Designing an antibody Fv against a Bradyrhizobium DUF6894 protein

The starting design is an antibody Fv that sits on a Bradyrhizobium DUF6894 domain-containing protein, mainly through its heavy-chain loops.

Target: MPRYYFHYRDGSSIFEDVVGEVFADASLAIQHATKIARELVRGGEPTNAAIVVVEGGQHLFEVPLGEQGD

Starting design: VH: EVQLQQSGPELVKPGASVKMSCKASGYTFATHAMHWVKQKPGQGLEWIGYIFSLLNSLKYNEKFKGKATLTSDKSSSTAYMELSSLTSEDSAVYYCARVSRGHYWGQGTLVTVSA VL: DIVMTQSPATLSVTPGDRVSLSCRASQSIGNDLHWYRQKSHESPRLLIKYASTLESGIPSRFSGSGSGSDFTLSINSVEPEDVGVYYCQNKENGRLTFGSGTKLEIK

Backbone model:
């Protein structure tokens, strides 16, 4: 099963996931990224940020933290 | 209110190791990076690295790789830094800091390396 | 790697003086530049964030300006409590970079 990485982009800054997580497919990885994004929003992180899902060195998908009253 | 409470001063011998702590309160610990900063007596501020536990994100200043080890415990909202193979060059005050959406510093931990 | 150079290294002034402290980045950092003051035996305290935004609870005599690679912290009337070391700081990709510091002294 592929290993997916979940980097956090906040403006021009990227916090790299140095561990990653194994999932059967990208759909499950995206669900995991959504959970991380939800936790960051509850922790007060800005909504103009995103989780970047990476597999095999390729950026597959971005999960935005969303908008807060925009 | 956000507070960062660091462990007390350490007097240690050359060649030993020391592990210090930074306990966070007033916010969700795992959702913010915790930075560590060194300041030798009468000198400037030098970034050591960060740990961001929710994201499994960890980064070191290259100068401190092999010297510093950053860990954390989410259940106690505590970040740790271990310094190994201590020399007199490691004698300093060490700060923990949160610099995301606010700027909060611990009070510092004094490490004195003395034969 | 970003290097931040502060000048002057030391500034000796009389209370009431207007002063300016310089911070120069080795490459453009936009407005991602923050100013701290560190008093003797204390942790650094944030004064100015994002080059020009005054932190809550900081006196209005402090102001910041600049963008790109050249930044200035100004104190329009120095008070004795302003003695300390002033640092500029940038954050990029989680890495913190600090300037060399300017020591402010009262004559």
């Amino acid at each position: 099963m592929p290993r997916y990485y979940f980097h956090y982009r906040d403006g021009s800054s990227i916090f790299e996931d140095v561990v990653g997580e194994v999932f059967a497919d990208a759909s499950l990885a995206i669900q995991h990224a959504t959970k991380i994004a939800r936790e960051l929003v509850r922790g007060g992180e800005p909504t103009n940020a995103a989780i970047v899902v990476v597999e095999g060195g390729q950026h597959l998908f971005e999960v935005p933290l969303g908008e807060q009253g925009d | 209110e956000v507070q960062l409470q660091q462990s007390g001063p350490e007097l240690v011998k050359p060649g030993a190791s020391v592990k210090m702590s930074c306990k966070a309160s007033g916010y969700t610990f795992a959702t913010h990076a915790m930075h560590w900063v060194k300041q030798k007596p009468g000198q400037g501020l030098e970034w050591i690295g960060y740990i961001f536990s929710l994201l499994n994100s960890l980064k070191y200043n290259e100068k401190f790789k092999g010297k510093a080890t950053l860990t954390s415990d989410k259940s106690s909202s505590t970040a740790y830094m271990e310094l190994s193979s201590l020399t007199s060059e490691d004698s300093a005050v060490y700060y923990c800091a949160r610099v995301s959406r606010g700027h909060y510093w611990g009070q510092g931990t004094l490490v004195t390396v003395s034969a | 790697d970003i290097v931040m150079t502060q000048s002057p290294a030391t500034l000796s002034v009389t209370p009431g003086d207007r002063v300016s402290l310089s911070c120069r980045a080795s490459q453009s950092i936009g407005n991602d530049l923050h100013w701290y003051r560190q008093k003797s035996h204390e942790s650094p305290r944030l004064l100015i964030k994002y080059a020009s935004t005054l932190e809550s609870g900081i006196p209005s005599r402090f102001s910041g300006s600049g963008s790109g690679s050249d930044f200035t912290l100004s104190i329009n009337s120095v008070e004795p409590e302003d003695v300390g070391v002033y640092y500029c700081q940038n954050k990029e990709n989680g890495r913190l970079t600090f300037g060399s510091g300017t020591k402010l002294e009262i004559k």

All structures and binding effects here are computed and would need confirming by experiment. H: and L: mark the binder's heavy and light chains, each numbered sequentially; unprefixed residues are the target's.

In CDR-H2, H:Phe52 and H:Leu54 cover a hydrophobic patch formed by strand residues Tyr8 and Phe15 and helix residues Ile36 and Leu40. CDR-H1 and CDR-H3 meet the stretch from Gly43 to Glu45, while CDR-L3 lies along Ser13 and Ile14.

1. H:Asn56 hydrogen-bonds to the Val18 backbone and H:Ser57 to that of Glu16, while L:Glu92 grazes Ser13 and L:Asn93 bonds to Ser13 and Ile14. Does a mutant with H:N56G, H:S57N, L:E92L and L:N93S gain or lose affinity? Prediction: It loses a great deal. No reliable pose emerges, perhaps because two hydrogen-bonding loops are disturbed together.

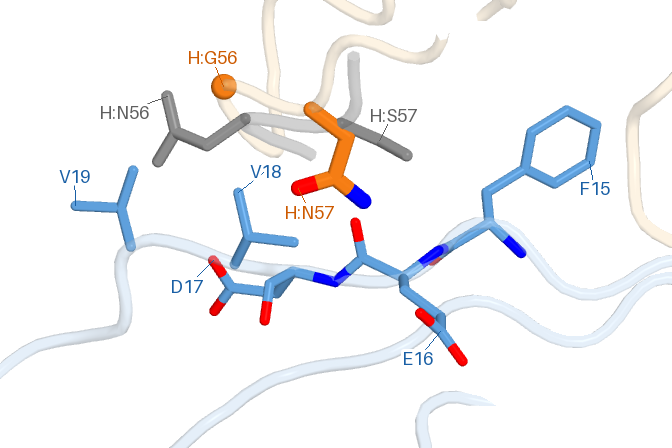
H:S57N and H:N56G near Phe15 to Val19, with old side chains gray, new ones orange and target residues blue. Here and below, any dashes link polar atoms that lie close in one sampled model; the description keeps to bonds found in a majority of the models.

2. H:Thr31 rests on Leu40 and Gly43, H:His32 bonds to Gly43 and Glu45, H:Ala33 brushes Phe15, and H:Asn56 lies against Val19. Would H:T31L, H:H32R, H:A33M and H:N56M cost the binder its grip? Prediction: Yes, its grip would loosen sharply. Its placement is uncertain; the larger CDR-H1 side chains may crowd the end of the target helix.

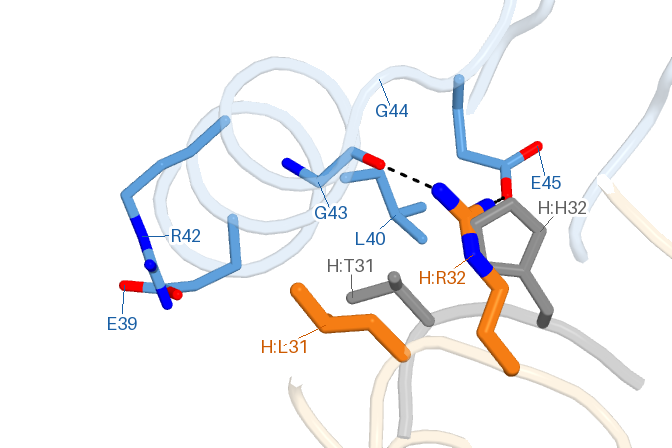
H:T31L and H:H32R near Leu40, Gly43 and Glu45.

3. H:Leu55 touches Tyr8, and L:Glu92 only just reaches Ser13. Does a mutant with H:L55I and L:E92Y bind better or worse than the start? Prediction: Better, and it becomes the best design so far. H:Ile55 touches Phe15 as well as Tyr8, and L:Tyr92 settles against Ser12. Improved packing at either site could account for the gain.

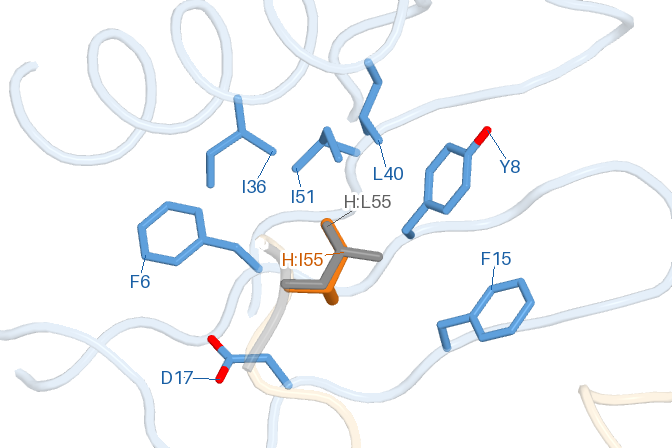
H:L55I among Tyr8, Phe15, Ile36 and Leu40.

4. H:Phe52 nestles among Tyr8, Phe15 and Leu40, while H:Asn56 and H:Ser57 hold the target backbone. Can H:F52Y with H:N56I and H:S57Q out-bind the best design so far? Prediction: No, it falls far short. It finds no convincing pose, possibly because the added hydroxyl and longer glutamine fit poorly around Phe15.

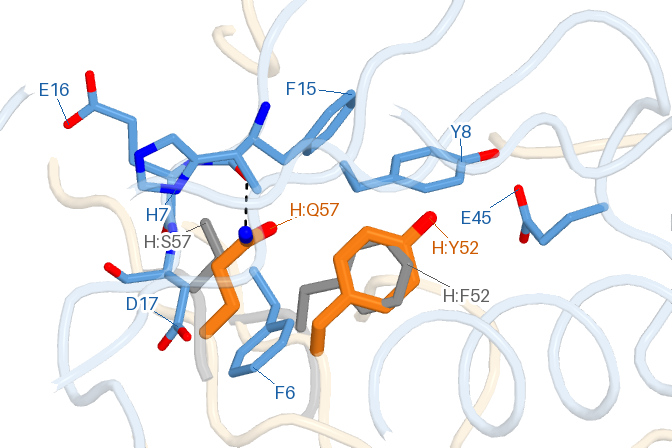
H:S57Q and H:F52Y near Tyr8, Phe15 and Glu16.

5. H:Ile55 touches Tyr8 and Phe15, H:Ser57 meets Phe15 and Glu16, H:Leu58 skims Glu16 and Val18, and L:Tyr92 leans on Ser12. Do H:I55L, H:S57N, H:L58I and L:Y92D raise or lower affinity? Prediction: They lower it greatly. The pose shifts: H:Leu55 meets Phe15 and Asp17, and H:Asn57 keeps the Glu16 bond, but H:Ile58 and L:Asp92 make no lasting contact. H:Phe52 leaves Leu40 and H:Leu54 leaves Ile36, which probably outweighs new contacts from H:Thr31.

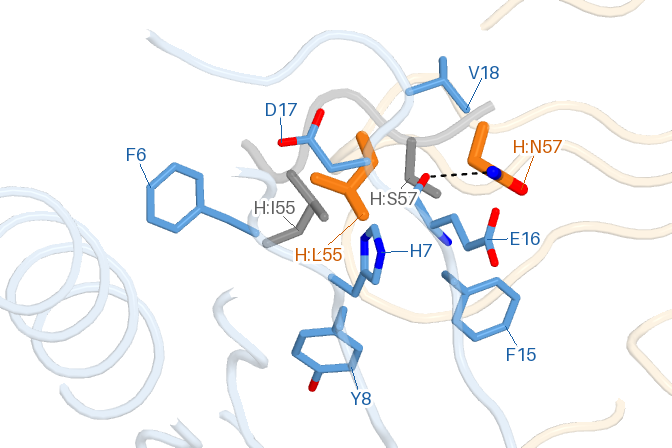
H:I55L and H:S57N near Tyr8, Phe15, Glu16 and Asp17.

6. H:Tyr50 lies on Phe15, H:Ile55 on Tyr8 and Phe15, and H:Asn56 on Val19. Would a mutant carrying H:Y50F, H:I55Y and H:N56Y lose grip? Prediction: Yes, much of it. No clear binding mode remains, and neighbouring tyrosines may be too bulky for this part of the loop.

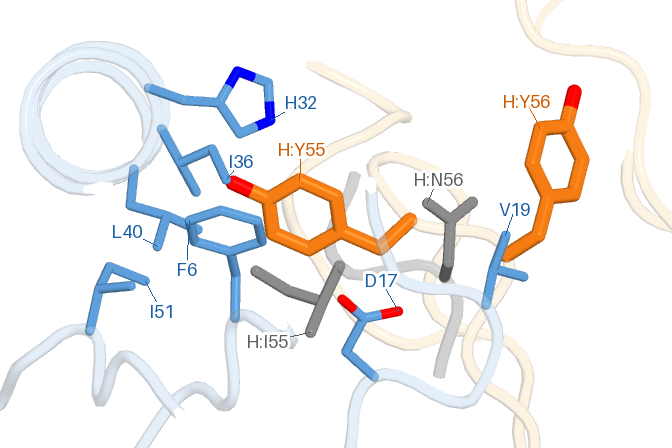
H:I55Y and H:N56Y, overlaid on the earlier pose, near Phe6, Asp17, Val19 and Ile36.

7. H:His32 bonds to Gly43, H:Asn56 pairs with the Val18 backbone and touches Val19, and H:Leu58 grazes Glu16 and Val18. Is binding better or worse with H:H32Y, H:N56W and H:L58K? Prediction: Far worse. Yet H:Tyr32 and H:Trp56 keep the old interactions, and H:Lys58 still brushes Glu16. The contacts do not explain the drop.

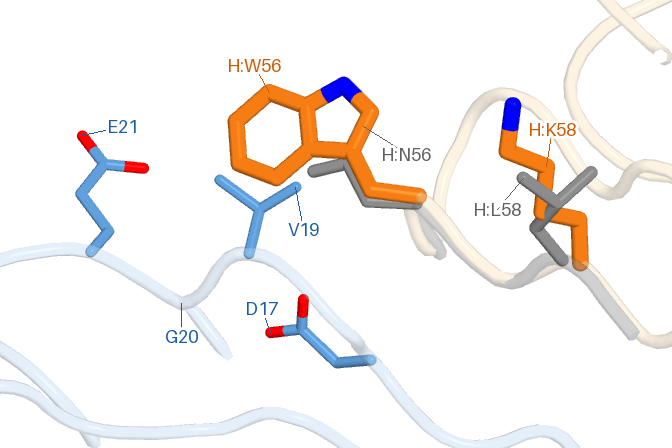
H:N56W and H:L58K near Asp17, Val19 and Glu21.

8. H:Ile55 and H:Ser57 both touch Phe15, L:Lys91 skims Ser12 and Ser13, and L:Tyr92 rests on Ser12. Can H:I55Y, H:S57E, L:K91R and L:Y92R together beat the best design so far? Prediction: No, they fall well short. The mutant cannot be placed reliably; extra bulk and charge beside Phe15 are plausible causes.

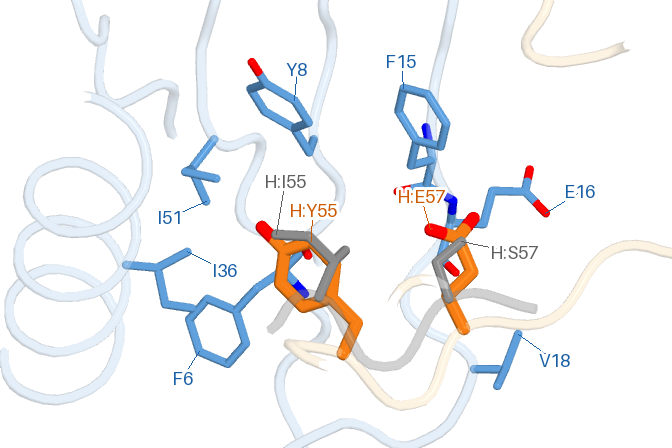
H:I55Y and H:S57E, overlaid on the earlier pose, near Tyr8, Phe15 and Glu16.

9. H:Leu54 covers Ile36, Glu39 and Leu40, H:Asn56 holds Val18 and Val19, and H:Arg101 runs along Gly44 to Pro46. Is affinity gained or lost with H:L54G, H:N56S and H:R101K? Prediction: Much is lost. H:Ser56 preserves the old contacts, but H:Gly54 hardly reaches Ile36 and H:Lys101 only grazes Glu45. Glycine has no side chain to bury against the helix, so lost packing probably contributes.

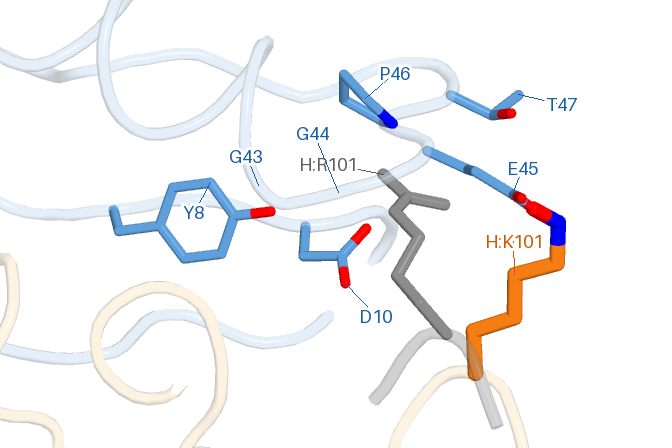
H:R101K near Gly44, Glu45 and Pro46.

10. H:Ser57 touches Phe15 and bonds to Glu16, while the L:Asn93 backbone bonds to Ser13. Would H:S57T with L:N93F weaken the binder's hold? Prediction: Yes, severely. No dependable pose is found. Even threonine's extra methyl may be too much here, although the phenylalanine could equally be responsible.

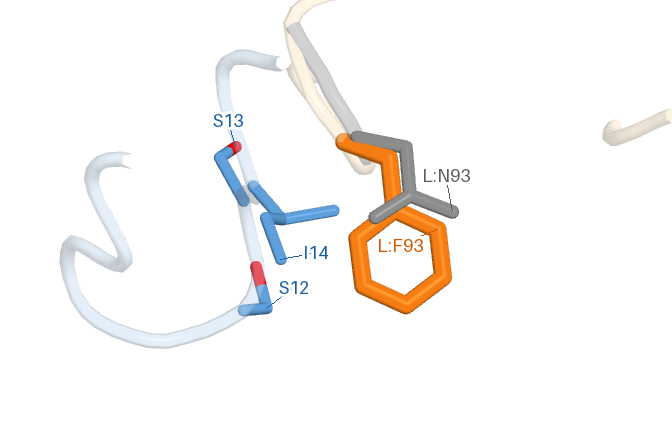
L:N93F, overlaid on the earlier pose, near Ser12, Ser13 and Ile14.

11. L:Asn31 has no stable target contact, L:Lys91 brushes Ser12 and Ser13, and the L:Gly94 backbone bonds to Ser13. Can a mutant with L:N31S, L:K91R and L:G94A out-bind the best design so far? Prediction: Yes, and these substitutions are carried forward. L:Ala94 keeps its bond and now presses on Ser13 and Phe15, the L:Arg91 backbone bonds to Ser13, and L:Asn93 switches its bond to Ser12. Alanine's methyl may fill a small gap, though its effect is not isolated.

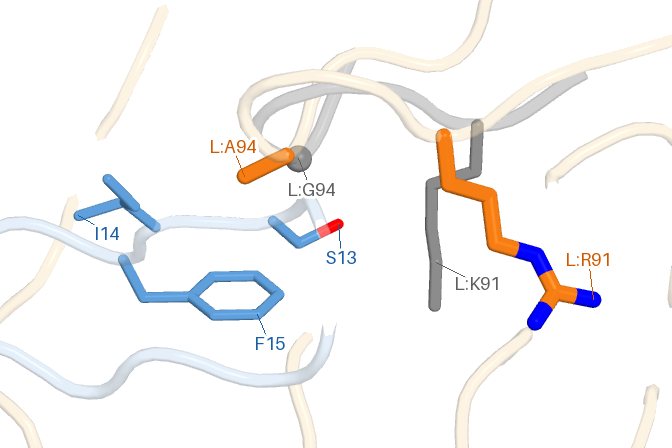
L:G94A and L:K91R near Ser13, Ile14 and Phe15.

12. H:Ile55 sits against Tyr8 and Phe15, and L:Tyr92 against Ser12. Does H:I55D with L:Y92D gain or lose affinity? Prediction: It loses heavily, with no settled pose. Burying a carboxylate among aromatic rings is costly, and nearby Asp17 and Asp10 may repel the added charges.

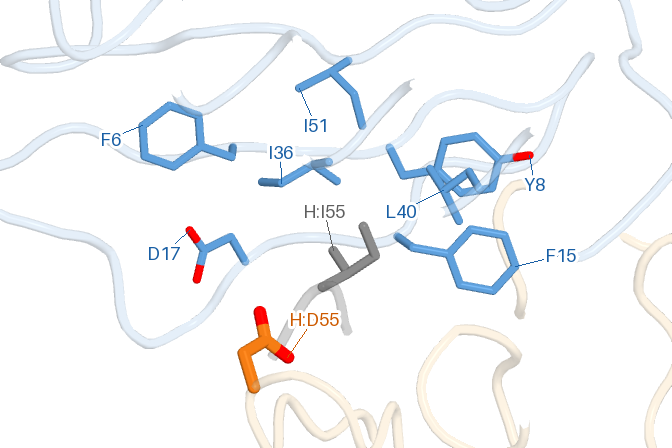
H:I55D, overlaid on the earlier pose, near Tyr8, Phe15 and Asp17.

13. H:Thr28 and H:Val99 make no persistent target contact, H:Arg101 lies on Gly44 and Glu45, and L:Asn93 pairs with the Ser12 backbone. If ordered, would a mutant with H:T28D, H:V99I, H:R101N and L:N93T bind better or worse? Prediction: Better, making it the best design so far. H:Asn101 bonds to the Gly44 backbone, H:Asp28 and H:Ile99 stay unengaged, and L:Thr93 merely skims Ser12 and Ser13. The gain may be partly indirect, since H:His32 now bonds to Glu45 and L:Arg91 forms a salt bridge with Asp10.

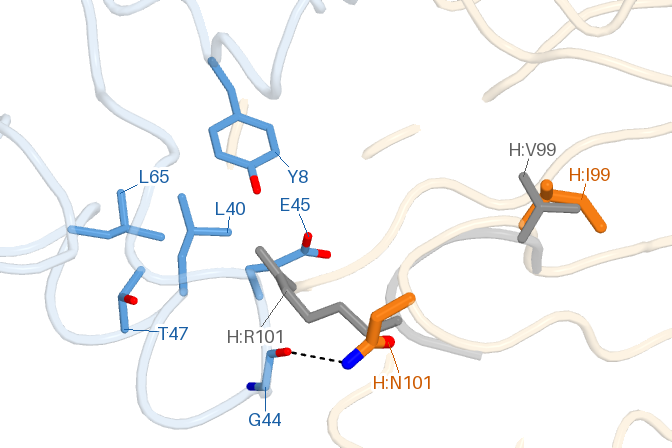
H:R101N and H:V99I near Leu40, Gly44 and Glu45.

14. H:Phe52 and H:Leu54 cover the hydrophobic patch, H:Asn56 holds Val18 and Val19, and H:Ser100 grazes Glu45. Would H:F52L, H:L54F, H:N56W and H:S100L loosen the grip? Prediction: Yes, drastically. The pose becomes uncertain, suggesting that the patch needs matching shape as well as hydrophobicity.

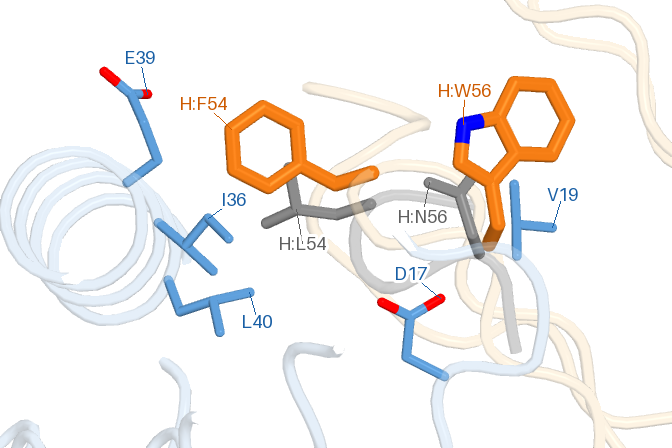
H:L54F and H:N56W near Val19, Ile36, Glu39 and Leu40.

15. H:Ser57 meets Phe15 and Glu16, and L:Tyr92 by now hydrogen-bonds to both Ser12 and Ser13. Can H:S57D with L:Y92F outdo the best design so far? Prediction: No, it falls far behind. The binder shifts, leaving H:Asp57 near the like charge of Glu45 and L:Phe92 just reaching Arg42. Repulsion from the acidic surface, loss of the tyrosine hydroxyl, or both may be at work.

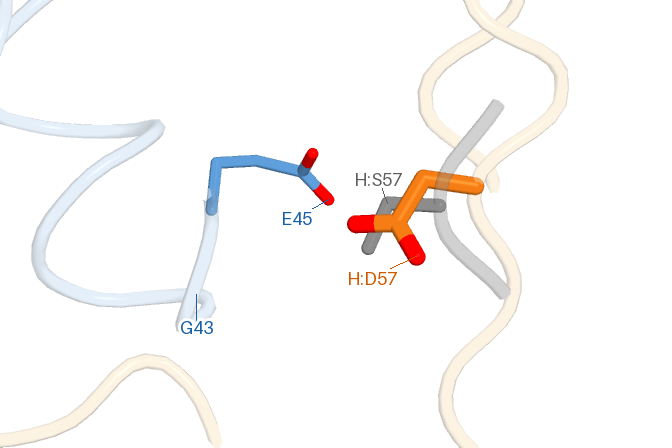
H:S57D near Gly43 and Glu45, with the old binder overlaid on the new pose.

16. H:Ser57 bonds to Glu16, L:Arg91 engages Asp10, Ser13 and Phe15, and L:Tyr92 holds Ser12 and Ser13. Does affinity rise or fall with H:S57D, L:R91Q and L:Y92N? Prediction: It falls steeply, and no trustworthy pose remains. Losing the salt bridge while placing an acid near Glu16 and Asp17 is a likely reason.

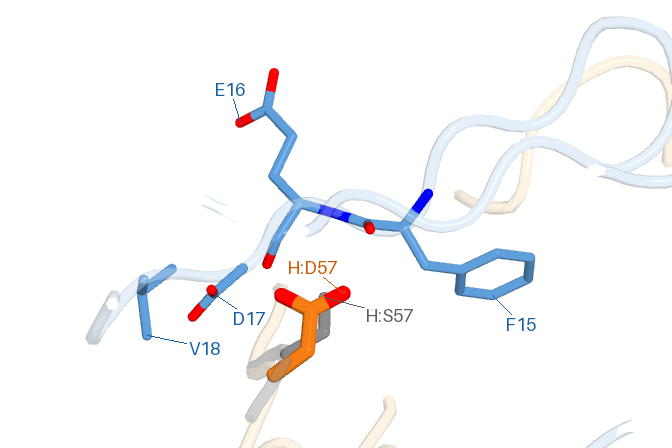
H:S57D, overlaid on the earlier pose, near Phe15, Glu16 and Asp17.

The best design overall is mutant 13, predicted to bind far better than the start, with a confidently modelled interface. It carries H:T28D, H:L55I, H:V99I, H:R101N, L:N31S, L:K91R, L:E92Y, L:N93T and L:G94A.

Final design: VH: EVQLQQSGPELVKPGASVKMSCKASGYDFATHAMHWVKQKPGQGLEWIGYIFSLINSLKYNEKFKGKATLTSDKSSSTAYMELSSLTSEDSAVYYCARISNGHYWGQGTLVTVSA VL: DIVMTQSPATLSVTPGDRVSLSCRASQSIGSDLHWYRQKSHESPRLLIKYASTLESGIPSRFSGSGSGSDFTLSINSVEPEDVGVYYCQNRYTARLTFGSGTKLEIK

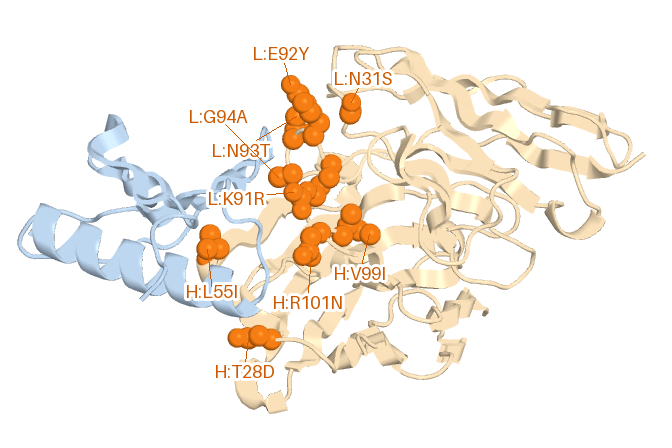
The final complex, with the target pale blue, the binder pale orange and side chains that differ from the start as orange spheres.

What does this target want from a binder? The predictions favor a closely fitted hydrophobic centre: aromatic H:Tyr50 and H:Phe52 on Phe15, aliphatic H:Leu54 on the helix, and H:Ile55 on Tyr8. Beside it, they favor compact, polar H:Asn56 and H:Ser57 along the target backbone. Every mutant replacing either is predicted to bind far worse, though always with other substitutions present.

At the edges, the favored design has H:Thr31 against Leu40 and the hydrogen-bonding side chains of H:His32 and H:Asn101 facing Gly43 to Glu45. Positive L:Arg91 meets Asp10, L:Tyr92 offers packing and hydrogen bonding to Ser12, and small H:Ala33 and L:Ala94 fit against Phe15.

The predictions discourage acids at H:55, H:57 and L:92, bulky rings at H:54 to H:56, and removing the side chain at H:54. Because the substitutions come in groups, each of these single-position preferences remains an inference.